# Mutational notes on an antibody Fv against a CopG-type ribbon-helix-helix protein

## Target, site and starting design

The target was a bacterial ribbon-helix-helix protein with a CopG domain; the sequence may represent one domain of it. Proteins of this family commonly bind DNA as transcriptional regulators.

Target sequence: MIFLNKESDKKVRIKVRLYEEESEKLKRCASACGLSQSALIRQLCKGKAPKPQPQKEFWELLNALYDVHNSFQKCSKYEPSALEICKEIECLILDLQEAG

The site was mostly helical, running from Gln55 to Glu98 with Gly100 in a loop beside it. It mixed aromatic and apolar residues (Trp59, Tyr66, Leu94) with acidic ones (Asp67, Glu90, Asp95, Glu98).

The starting binder was an antibody Fv, numbered sequentially along each chain.

Starting design, heavy and light chains: VH: EVQLQESGPSLVKPSQTLSLTCSVTGDSVENHIWSWIRKFPGNKLEYMGYIRPSGSTYYHPSLKSRISITRDTSKNQHYLQLSSVTTEDTATYYCANVLGIYWGEGTLVTVSA VL: DIVLTQSPATLSVTPGDSVSLSCRASQSIEEGLHWYQQKSHESPRLLIKYASSLLSGIPSRFSGSGSGTDFTLSINSVETEDFGMYFCQQGAQTPRTFGGGTKLEIK

Modelled complex:
Amino acid sequence: MIFLNKESDKKVRIKVRLYEEESEKLKRCASACGLSQSALIRQLCKGKAPKPQPQKEFWELLNALYDVHNSFQKCSKYEPSALEICKEIECLILDLQEAG
Amino acid sequence: EVQLQESGPSLVKPSQTLSLTCSVTGDSVENHIWSWIRKFPGNKLEYMGYIRPSGSTYYHPSLKSRISITRDTSKNQHYLQLSSVTTEDTATYYCANVLGIYWGEGTLVTVSA
Amino acid sequence: DIVLTQSPATLSVTPGDSVSLSCRASQSIEEGLHWYQQKSHESPRLLIKYASSLLSGIPSRFSGSGSGTDFTLSINSVETEDFGMYFCQQGAQTPRTFGGGTKLEIK
Repeated sequence: MIFLNKESDKKVRIKVRLYEEESEKLKRCASACGLSQSALIRQLCKGKAPKPQPQKEFWELLNALYDVHNSFQKCSKYEPSALEICKEIECLILDLQEAG
Repeated sequence: EVQLQESGPSLVKPSQTLSLTCSVTGDSVENHIWSWIRKFPGNKLEYMGYIRPSGSTYYHPSLKSRISITRDTSKNQHYLQLSSVTTEDTATYYCANVLGIYWGEGTLVTVSA
Repeated sequence: DIVLTQSPATLSVTPGDSVSLSCRASQSIEEGLHWYQQKSHESPRLLIKYASSLLSGIPSRFSGSGSGTDFTLSINSVETEDFGMYFCQQGAQTPRTFGGGTKLEIK
């Protein structure tokens, strides 16, 4: 799930729990970007800002990123590495909003 | 749970520098984009600026010549400095993360001779 | 700068009433509008993100609608704990700006 090195085949699995509403938003967001959920998360970990299709999907992406951020923040008491993901999500939200 | 607390002097004289500290608990200061917001008498809110984990800052254009936002990772704090204050800088100052999820309790700063 | 104009400035109601608070942007911000509540002696509390999405833990009597320039915060059956200030805020363009607020008070 997380890219450790550019072009590396070594992937590490991470498991998070999401409420149904959050999971549905993540699915829609990944679909709007033409990505799998894993691919979207990996791009976020690399600091990449995936571009959604039309304007409606853009706001859905931002909304979903807020919810994913909160989920990773809650996970951080069990998995401290989730805090790095929260940091990248905050930066991504800000980059996407201010690039427009 | 992330918690924020503002601290600093409640009274500052005109022309001095207003200096405030935001202490962060429950998370590292490196893991968020930190904002400063102030509320003037009369309930007007102004978004003053923010600092990214990289150290890059954004400042409101009207404040750019007198504002500085910094952080100290070893103390887990971030800071606001506003130079050359006037009575018009009297406000309640809040720190918050950029997403608006975590807010400090706010601290009233009065600028008066 | 994007100016957010909130109306009315004060809204006096009886608990149980349903109300709508308006926020109008000086130019389109699409869905990039957020709503905050601030009660006396408290910090702002994010209620609604991106025009219509309710934050976790916010009562379902709150809802938001609108896009572009016209936005509405609605409270269905106001409760006594809802009295206070309501602010809209945009982050779609820098500088980030707030509306002037609507005071929701008991009639």

In the starting model, heavy-chain Leu99 packed on target Tyr66, His69, Glu90 and Ile93, while heavy-chain Arg52 formed a salt bridge with target Asp95. Light-chain Tyr50 covered Trp59, Tyr66 and their neighbours, and light-chain Lys49 paired with Asp67.

All structures here were computed, and every outcome was inferred from those models and their interface scores, not measured. Each design was compared with the current lead, at first the starting design.

## 1. CDR-H1 and CDR-L3

This design combined heavy-chain Ile33Trp with light-chain Ala92Lys. The modelled interface deteriorated sharply, and the current lead stayed. Ile33 had packed on target Glu90, Cys91 and Leu94, with a backbone hydrogen bond to Glu90; Ala92 had only grazed Trp59 and Gln97. The new complex had no reliable predicted placement, so the contacts could not show which mutation was responsible.

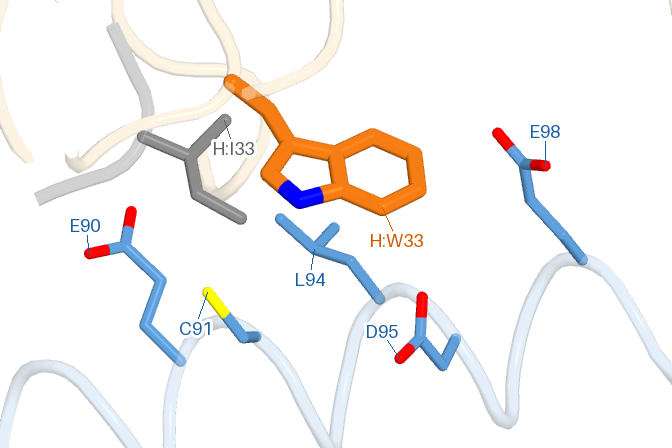
Heavy-chain Ile33Trp near target Glu90, Cys91, Leu94, Asp95 and Glu98, with the old side chain in gray, the new one in orange and target residues in blue. Here and below, any dashes link polar atoms that lie close in one sampled model; the text counts only contacts that most of the models share.

## 2. Two positions in CDR-H1

Heavy-chain Glu30Ser was joined to heavy-chain Ile33Trp. The modelled interface again deteriorated sharply, leaving the lead unchanged. Glu30 had made only marginal contact with target Lys87, whereas Ile33 sat against the Glu90–Leu94 stretch. With no dependable pose for the variant, the cause remained open.

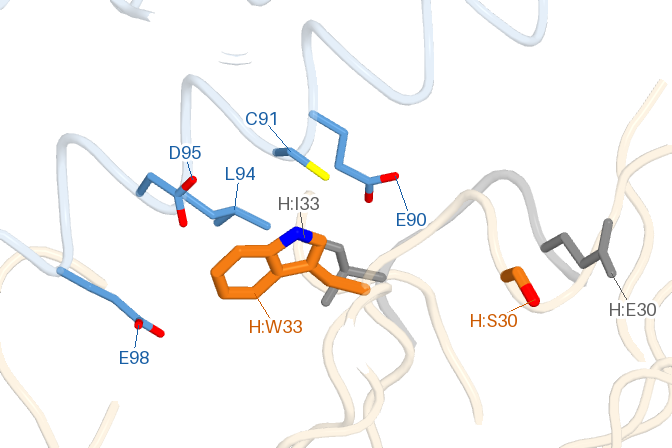
Heavy-chain Ile33Trp and Glu30Ser, with target Glu90, Cys91, Leu94, Asp95 and Glu98.

## 3. CDR-H3 and CDR-L1

The mutations were heavy-chain Leu99Tyr/Tyr102Gly and light-chain Glu31Lys. The modelled interface deteriorated sharply, and the lead was retained. Tyr99 kept packing on target Glu90 and hydrogen-bonded to its backbone, but the contacts of Leu99 with Tyr66, His69 and Ile93 disappeared. Gly102 no longer reached Gln73, and Lys31 lost the packing on Trp59. Poorer apolar contact around position 99 may have contributed, though the three changes were not separated.

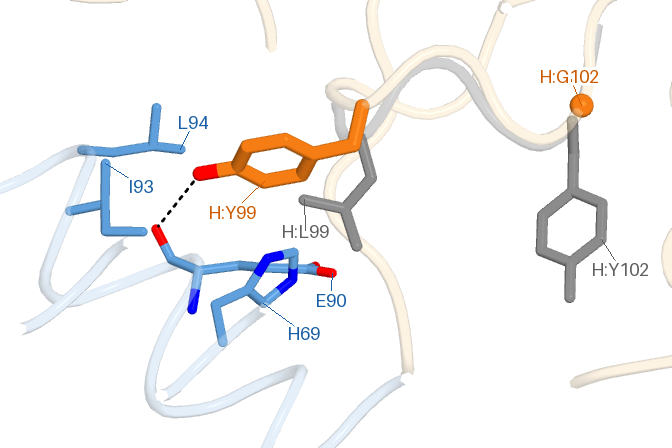
Heavy-chain Leu99Tyr and Tyr102Gly near target His69, Glu90, Ile93 and Leu94, with the old binder laid onto the new pose.

## 4. CDR-H3, CDR-L2 and CDR-L3

This design carried heavy-chain Leu99Asp and light-chain Tyr50Phe/Gly91Thr/Ala92Val. It made the modelled interface much worse, so the lead stood. Leu99 had packed partly against target Glu90, where an acidic replacement would probably be unfavourable. Phe50 also lacked the hydroxyl of Tyr50, which had hydrogen-bonded to Gln97. No variant pose was trustworthy enough to apportion the loss.

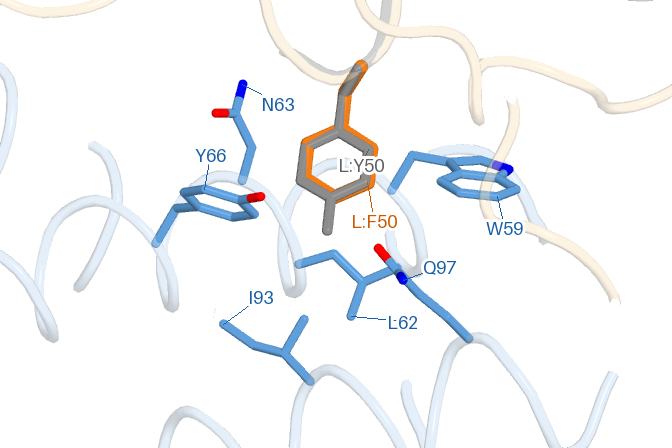
Light-chain Tyr50Phe near target Trp59, Leu62, Asn63, Tyr66, Ile93 and Gln97, with the variant laid onto the earlier design's pose.

## 5. CDR-H1, CDR-H3 and CDR-L2

Heavy-chain Asn31Phe/Leu99Trp/Tyr102Thr were combined with light-chain Ser53Tyr. The modelled interface deteriorated sharply, with no change of lead. Leu99 had filled a space beside target Tyr66 and Ile93, and the much bulkier Trp may have fitted poorly there. Ser53 had hydrogen-bonded to Lys25 and Asn63. The variant's own contacts could not be read with confidence, and the four effects remained entangled.

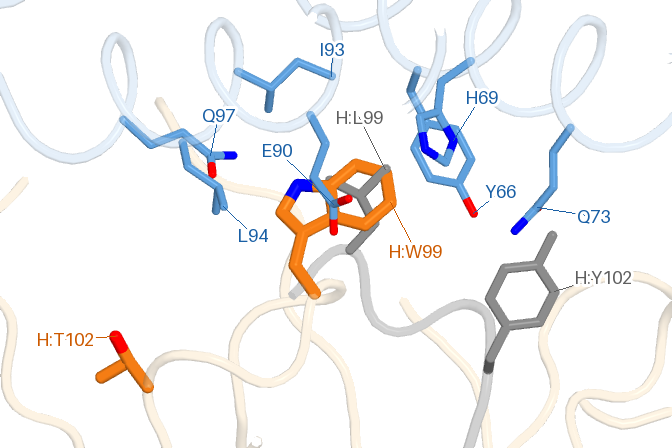
Heavy-chain Leu99Trp and Tyr102Thr near target Tyr66, His69, Gln73, Glu90, Ile93, Leu94 and Gln97.

## 6. CDR-H2, CDR-H3 and the light-chain loops

The set was heavy-chain Arg52Phe/Tyr102His and light-chain Glu31Thr/Gly91Asp. A large deterioration of the modelled interface followed, and the lead was kept. Arg52 had packed on target Leu94 and formed a salt bridge with Asp95. Uncharged Phe could not replace that ionic contact, a plausible part of the loss. Tyr102 and Glu31 had packed on Gln73 and Trp59 respectively, but the replacements had no confidently predicted positions.

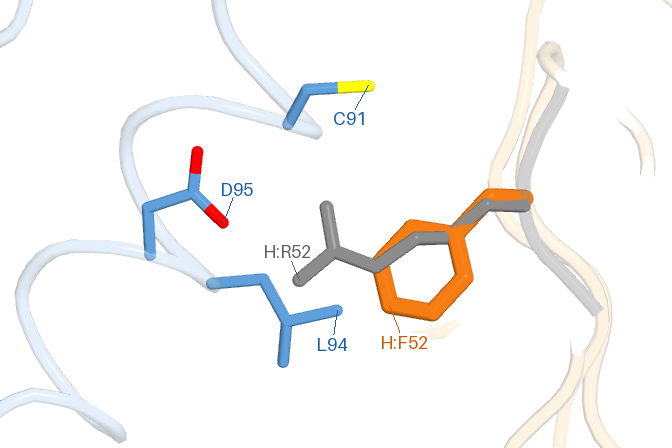
Heavy-chain Arg52Phe near target Cys91, Leu94 and Asp95, with the variant laid onto the earlier design's pose.

## 7. CDR-H1, CDR-H2 and CDR-L1

Heavy-chain Glu30Ser/Ile33Trp/Pro53Gln were introduced with light-chain Glu31Tyr. The modelled interface plainly improved, and all four mutations entered the current lead. Trp33 kept the backbone hydrogen bond to target Glu90 and reached Asp95 and Glu98. Gln53 added a side-chain hydrogen bond to the backbone of Lys87, while Tyr31 packed on Lys56 as well as Trp59. Arg52 lost its Asp95 salt bridge. Broader aromatic contact may have outweighed that loss, but the contributions were not isolated.

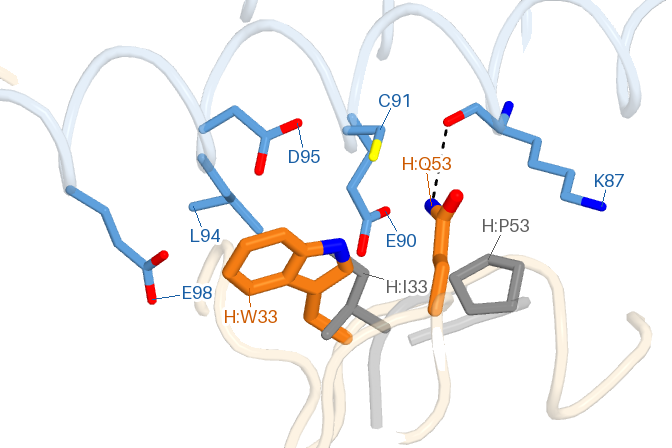
Heavy-chain Ile33Trp and Pro53Gln near target Lys87, Glu90, Cys91, Leu94, Asp95 and Glu98.

## 8. CDR-H3 and two light-chain loops

On the new lead, heavy-chain Leu99Phe was tested with light-chain Gly32Tyr/Ser53Pro. The modelled interface deteriorated sharply; none was carried forward. Leu99 packed on target Tyr66, His69, Glu90, Ile93 and now Leu94, and the larger Phe may have been hard to accommodate. Pro53 also lacked the side-chain hydroxyl of Ser53, which had bonded to Asn63. The variant pose was too uncertain to separate these possibilities.

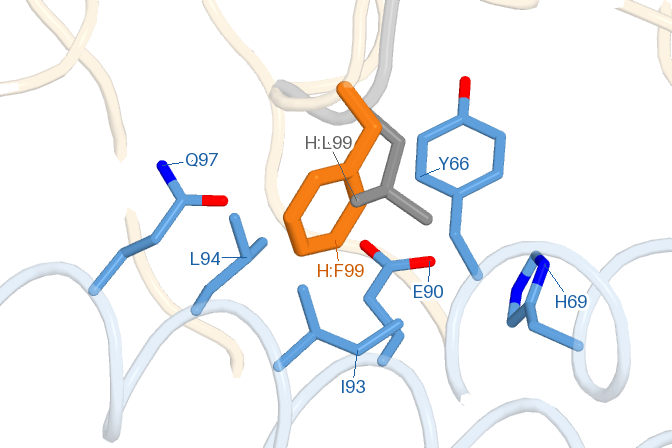
Heavy-chain Leu99Phe near target Tyr66, His69, Glu90, Ile93, Leu94 and Gln97, with the variant laid onto the earlier design's pose.

## 9. CDR-H3 and CDR-L3

Heavy-chain Ile101Arg accompanied light-chain Gly91Asn. The modelled interface became far worse, and the lead survived. Ile101 had packed on target Tyr66; Arg101 only brushed Asn70. Asn91 lost the backbone hydrogen bond that Gly91 had made to Gln97. Replacing an apolar contact with a large charged side chain was probably unfavourable, although the second mutation clouds the assignment.

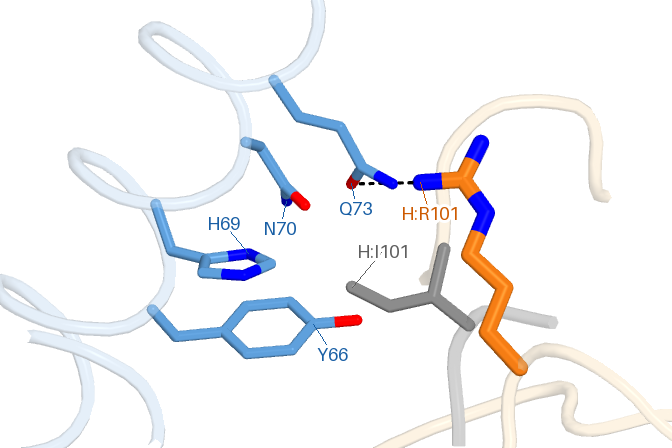
Heavy-chain Ile101Arg near target Tyr66, His69, Asn70 and Gln73.

## 10. CDR-L2 and CDR-L3

The light-chain mutations were Leu55Phe/Ala92Lys. The modelled interface plainly improved, and both joined the current lead. Leu55 had barely met target Tyr66, whereas Phe55 packed on Tyr66 and Asn70. Lys92 retained the packing on Trp59 that Ala92 had made. The added aromatic surface at position 55 offers a likely reason, but neither mutation was tested alone.

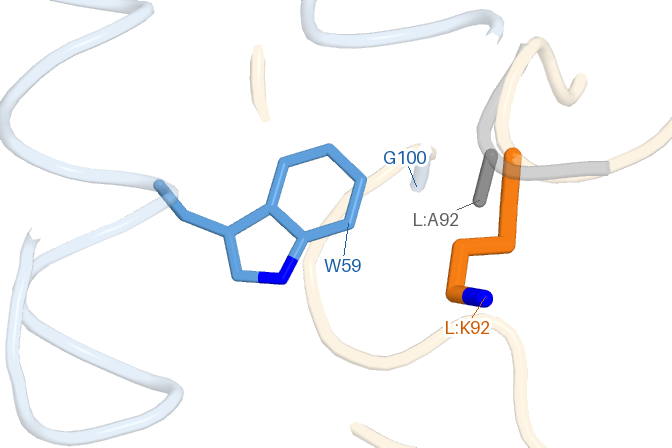
Light-chain Ala92Lys near target Trp59 and Gly100.

## 11. CDR-H3 and CDR-L1

Heavy-chain Tyr102Trp was paired with light-chain Gly32Thr. The modelled interface deteriorated sharply, so the lead did not change. In the lead, Tyr102 and Gly32 made only slight contact with target Gln73 and Trp59. A side chain at position 32 may have crowded the loop, but no secure pose existed to confirm this.

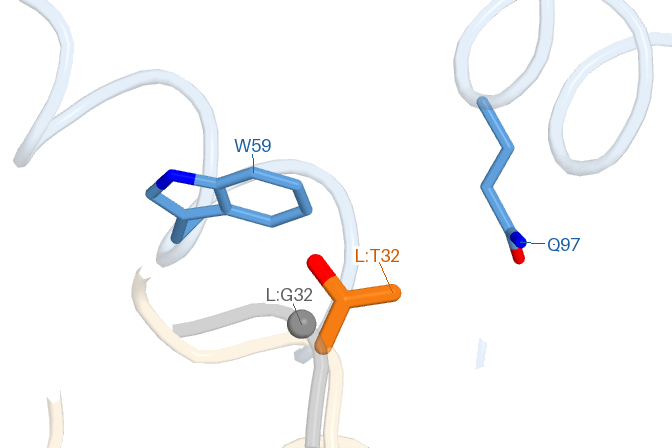
Light-chain Gly32Thr near target Trp59 and Gln97.

## 12. CDR-H2 and the light-chain loops

Heavy-chain Gln53Tyr was combined with light-chain Glu30Met/Phe55Tyr/Gly91His. The modelled interface deteriorated plainly, though less severely than in the preceding design, and the lead was kept. Tyr53 still packed on target Lys87 and Cys91. Met30 lost the hydrogen bond to Trp59, and Tyr55 barely touched Tyr66 and Asn70, where Phe55 had packed. New hydrogen bonds from light-chain His34 and Ser56 did not compensate. Weaker apolar packing at position 55 may have mattered.

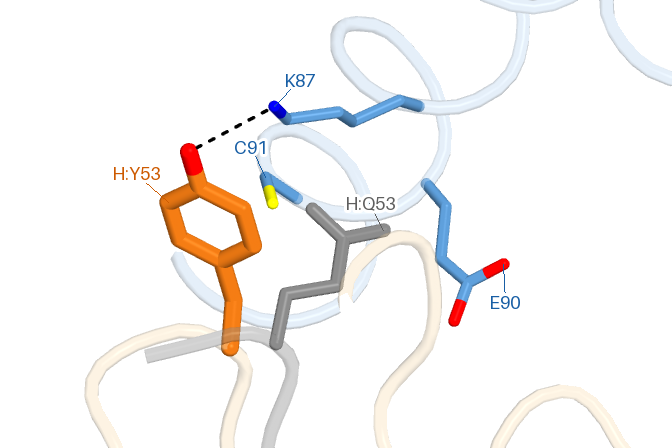
Heavy-chain Gln53Tyr near target Lys87, Glu90 and Cys91.

## 13. CDR-H1 and three light-chain positions

This design brought heavy-chain Trp33Ile together with light-chain Ile29Val/Phe55Gln/Arg96Thr. The modelled interface deteriorated plainly, and the lead remained. Ile33 kept the backbone hydrogen bond to target Glu90 but lost packing on Asp95 and Glu98. Arg52 regained its Asp95 salt bridge, while Gln55 exchanged packing on Tyr66 and Asn70 for a hydrogen bond to Asn70. Reduced aromatic contact at positions 33 and 55 could explain the result, without showing which loss mattered more.

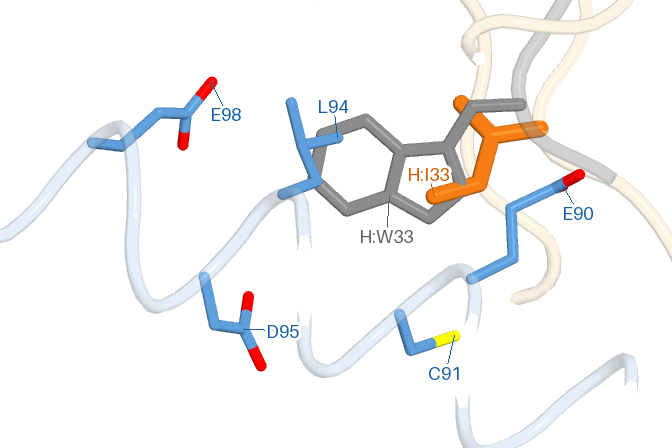
Heavy-chain Trp33Ile near target Glu90, Cys91, Leu94, Asp95 and Glu98.

## 14. CDR-H1 and CDR-L1

The mutations were heavy-chain Asp27Ala and light-chain Glu30His/Tyr31Ile. The modelled interface deteriorated sharply, and none was adopted. Ala27 could not reproduce the side-chain hydrogen bond of Asp27 to target Gln73. His30 still packed on Gln55 and Trp59, but Ile31 no longer packed on Lys56. Elsewhere, Trp33 lost its backbone hydrogen bond to Glu90. Lost polar contact in CDR-H1 was a plausible contributor.

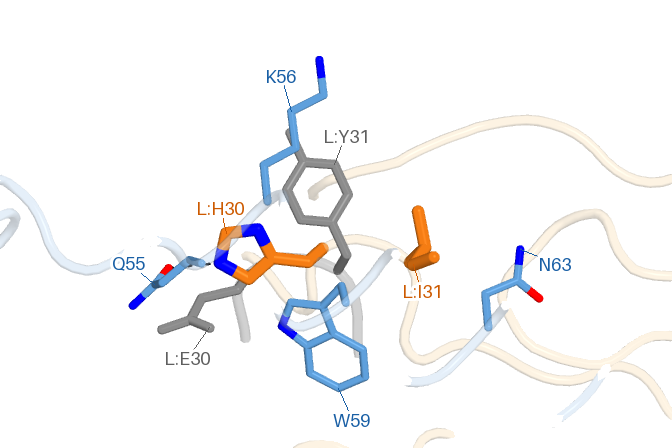
Light-chain Glu30His and Tyr31Ile near target Gln55, Lys56, Trp59 and Asn63.

## 15. Paired positions in CDR-H2

Heavy-chain Tyr50Asp/Arg52Leu were tested together. The modelled interface deteriorated sharply, and the lead was unaltered. In the lead, Tyr50 packed on and hydrogen-bonded to target Glu98, and Arg52 formed a salt bridge with the same residue. Placing Asp near Glu98 while removing Arg probably made the local charges unfavourable. The replacements themselves had no dependable placement.

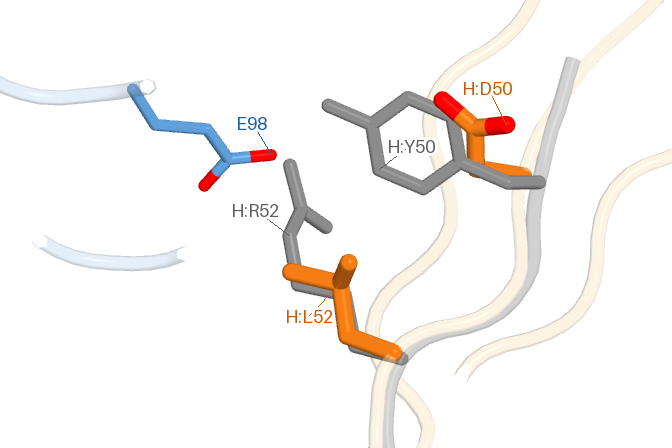
Heavy-chain Tyr50Asp and Arg52Leu near target Glu98, with the variant laid onto the earlier design's pose.

## 16. CDR-H3, CDR-L2 and CDR-L3

Heavy-chain Ile101Val was introduced with light-chain Ser53Gly/Gly91Val. The modelled interface plainly improved, and all three entered the current lead. Val101 touched target Tyr66 only lightly, and Gly53 lost the hydrogen bond to Asn63. Val91, however, packed on Gln97, and light-chain Ser56 gained a hydrogen bond to Asn70. Since packing on Tyr66 by light-chain Leu46 and Phe55 was also lost, the contacts do not fully explain the gain.

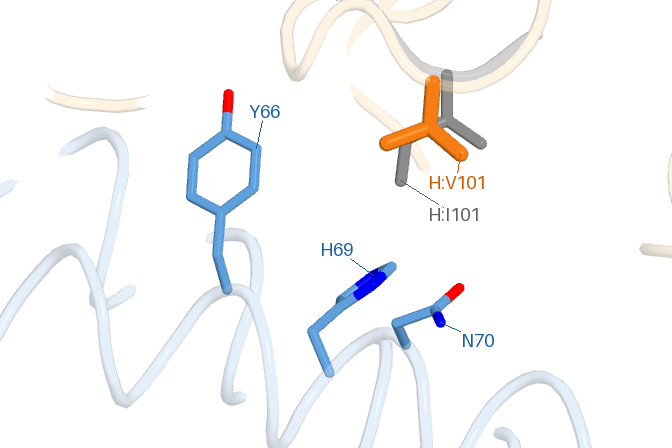
Heavy-chain Ile101Val near target Tyr66, His69 and Asn70.

## 17. CDR-H1 and CDR-L2

Heavy-chain Asn31Ser/Trp33Gly joined light-chain Tyr50Leu. The modelled interface deteriorated plainly, so the lead was retained. Gly33 preserved the backbone hydrogen bond to target Glu90 but lost all the packing of Trp33. Leu50 still covered Trp59, Leu62, Asn63 and Tyr66, yet lost contact with Gln97, including a hydrogen bond. The missing side-chain surface at position 33 was a likely factor, though not an isolated one.

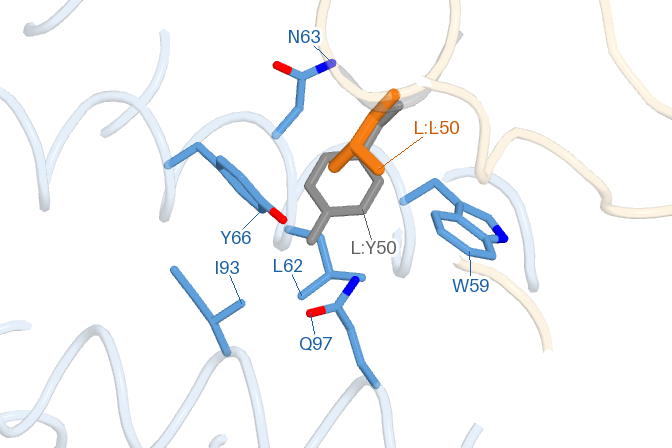
Light-chain Tyr50Leu near target Trp59, Leu62, Asn63, Tyr66, Ile93 and Gln97.

## 18. CDR-H2 and CDR-L1

Heavy-chain Tyr50Ala/Arg52Gly were combined with light-chain Gly32Asp. The modelled interface deteriorated sharply, and the lead held. Ala50 and Gly52 lacked the side-chain groups that had given Tyr50 its hydrogen bond and Arg52 its salt bridge with target Glu98. Losing both could account for much of the decline, but the pose was unreliable and Asp32 was a further change.

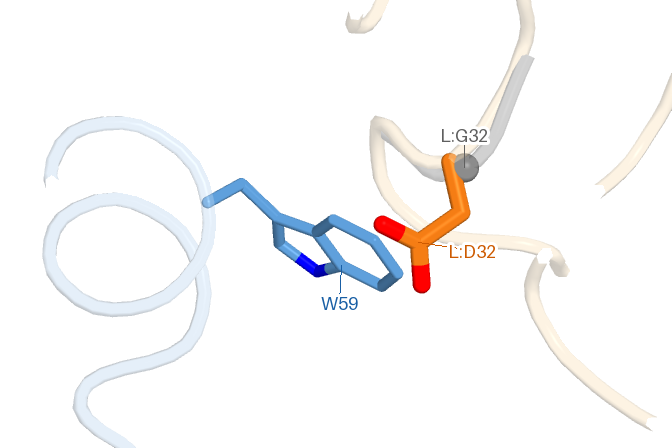
Light-chain Gly32Asp near target Trp59, with the variant laid onto the earlier design's pose.

## Final design and what the target favours

The best design was the one reached with heavy-chain Ile101Val and light-chain Ser53Gly/Gly91Val. Its modelled interface was far better than that of the starting design.

Final design, heavy and light chains: VH: EVQLQESGPSLVKPSQTLSLTCSVTGDSVSNHWWSWIRKFPGNKLEYMGYIRQSGSTYYHPSLKSRISITRDTSKNQHYLQLSSVTTEDTATYYCANVLGVYWGEGTLVTVSA VL: DIVLTQSPATLSVTPGDSVSLSCRASQSIEYGLHWYQQKSHESPRLLIKYASGLFSGIPSRFSGSGSGTDFTLSINSVETEDFGMYFCQQVKQTPRTFGGGTKLEIK

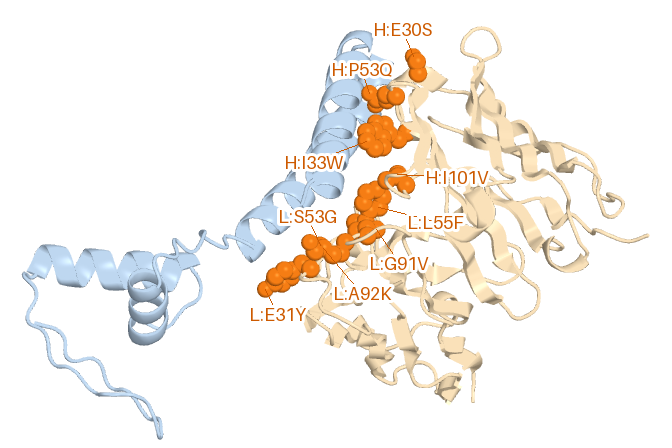
The whole final complex, with the target in pale blue, the binder in pale orange and the side chains that differ from the start as orange spheres.

The predictions favour a binder that joins apolar and aromatic packing to well-placed polar contacts. In the heavy chain, Leu99 appears central, packing among target Tyr66, His69, Ile93 and Leu94; every design replacing it with Tyr, Asp, Trp or Phe fared far worse, always alongside other mutations. Trp33 is favoured in the final setting, but it failed in two earlier combinations, so its value seems to depend on context. Tyr50 and Arg52 suit acidic Glu98, and designs that removed their polar groups did badly. Asp27 and Gln53 add hydrogen bonds to Gln73 and the Lys87 backbone.

In the light chain, Tyr50 supplies both broad packing and a hydrogen bond to Gln97, while Tyr31 packs on Lys56 and Trp59. Phe55 was favoured over the Tyr and Gln tried there, and Lys49 pairs with Asp67. Small Gly32 is the cautious choice, since all three larger replacements accompanied sharp losses. At position 91, Val was accepted, whereas designs with Thr, Asp, Asn or His were not.

The predictions therefore advise against acidic side chains facing Glu90 or Glu98, against bulk or added polarity at heavy-chain position 99, and against Arg at heavy-chain position 101. Because most mutations were tested in groups, these remain preferences of the models, not isolated effects.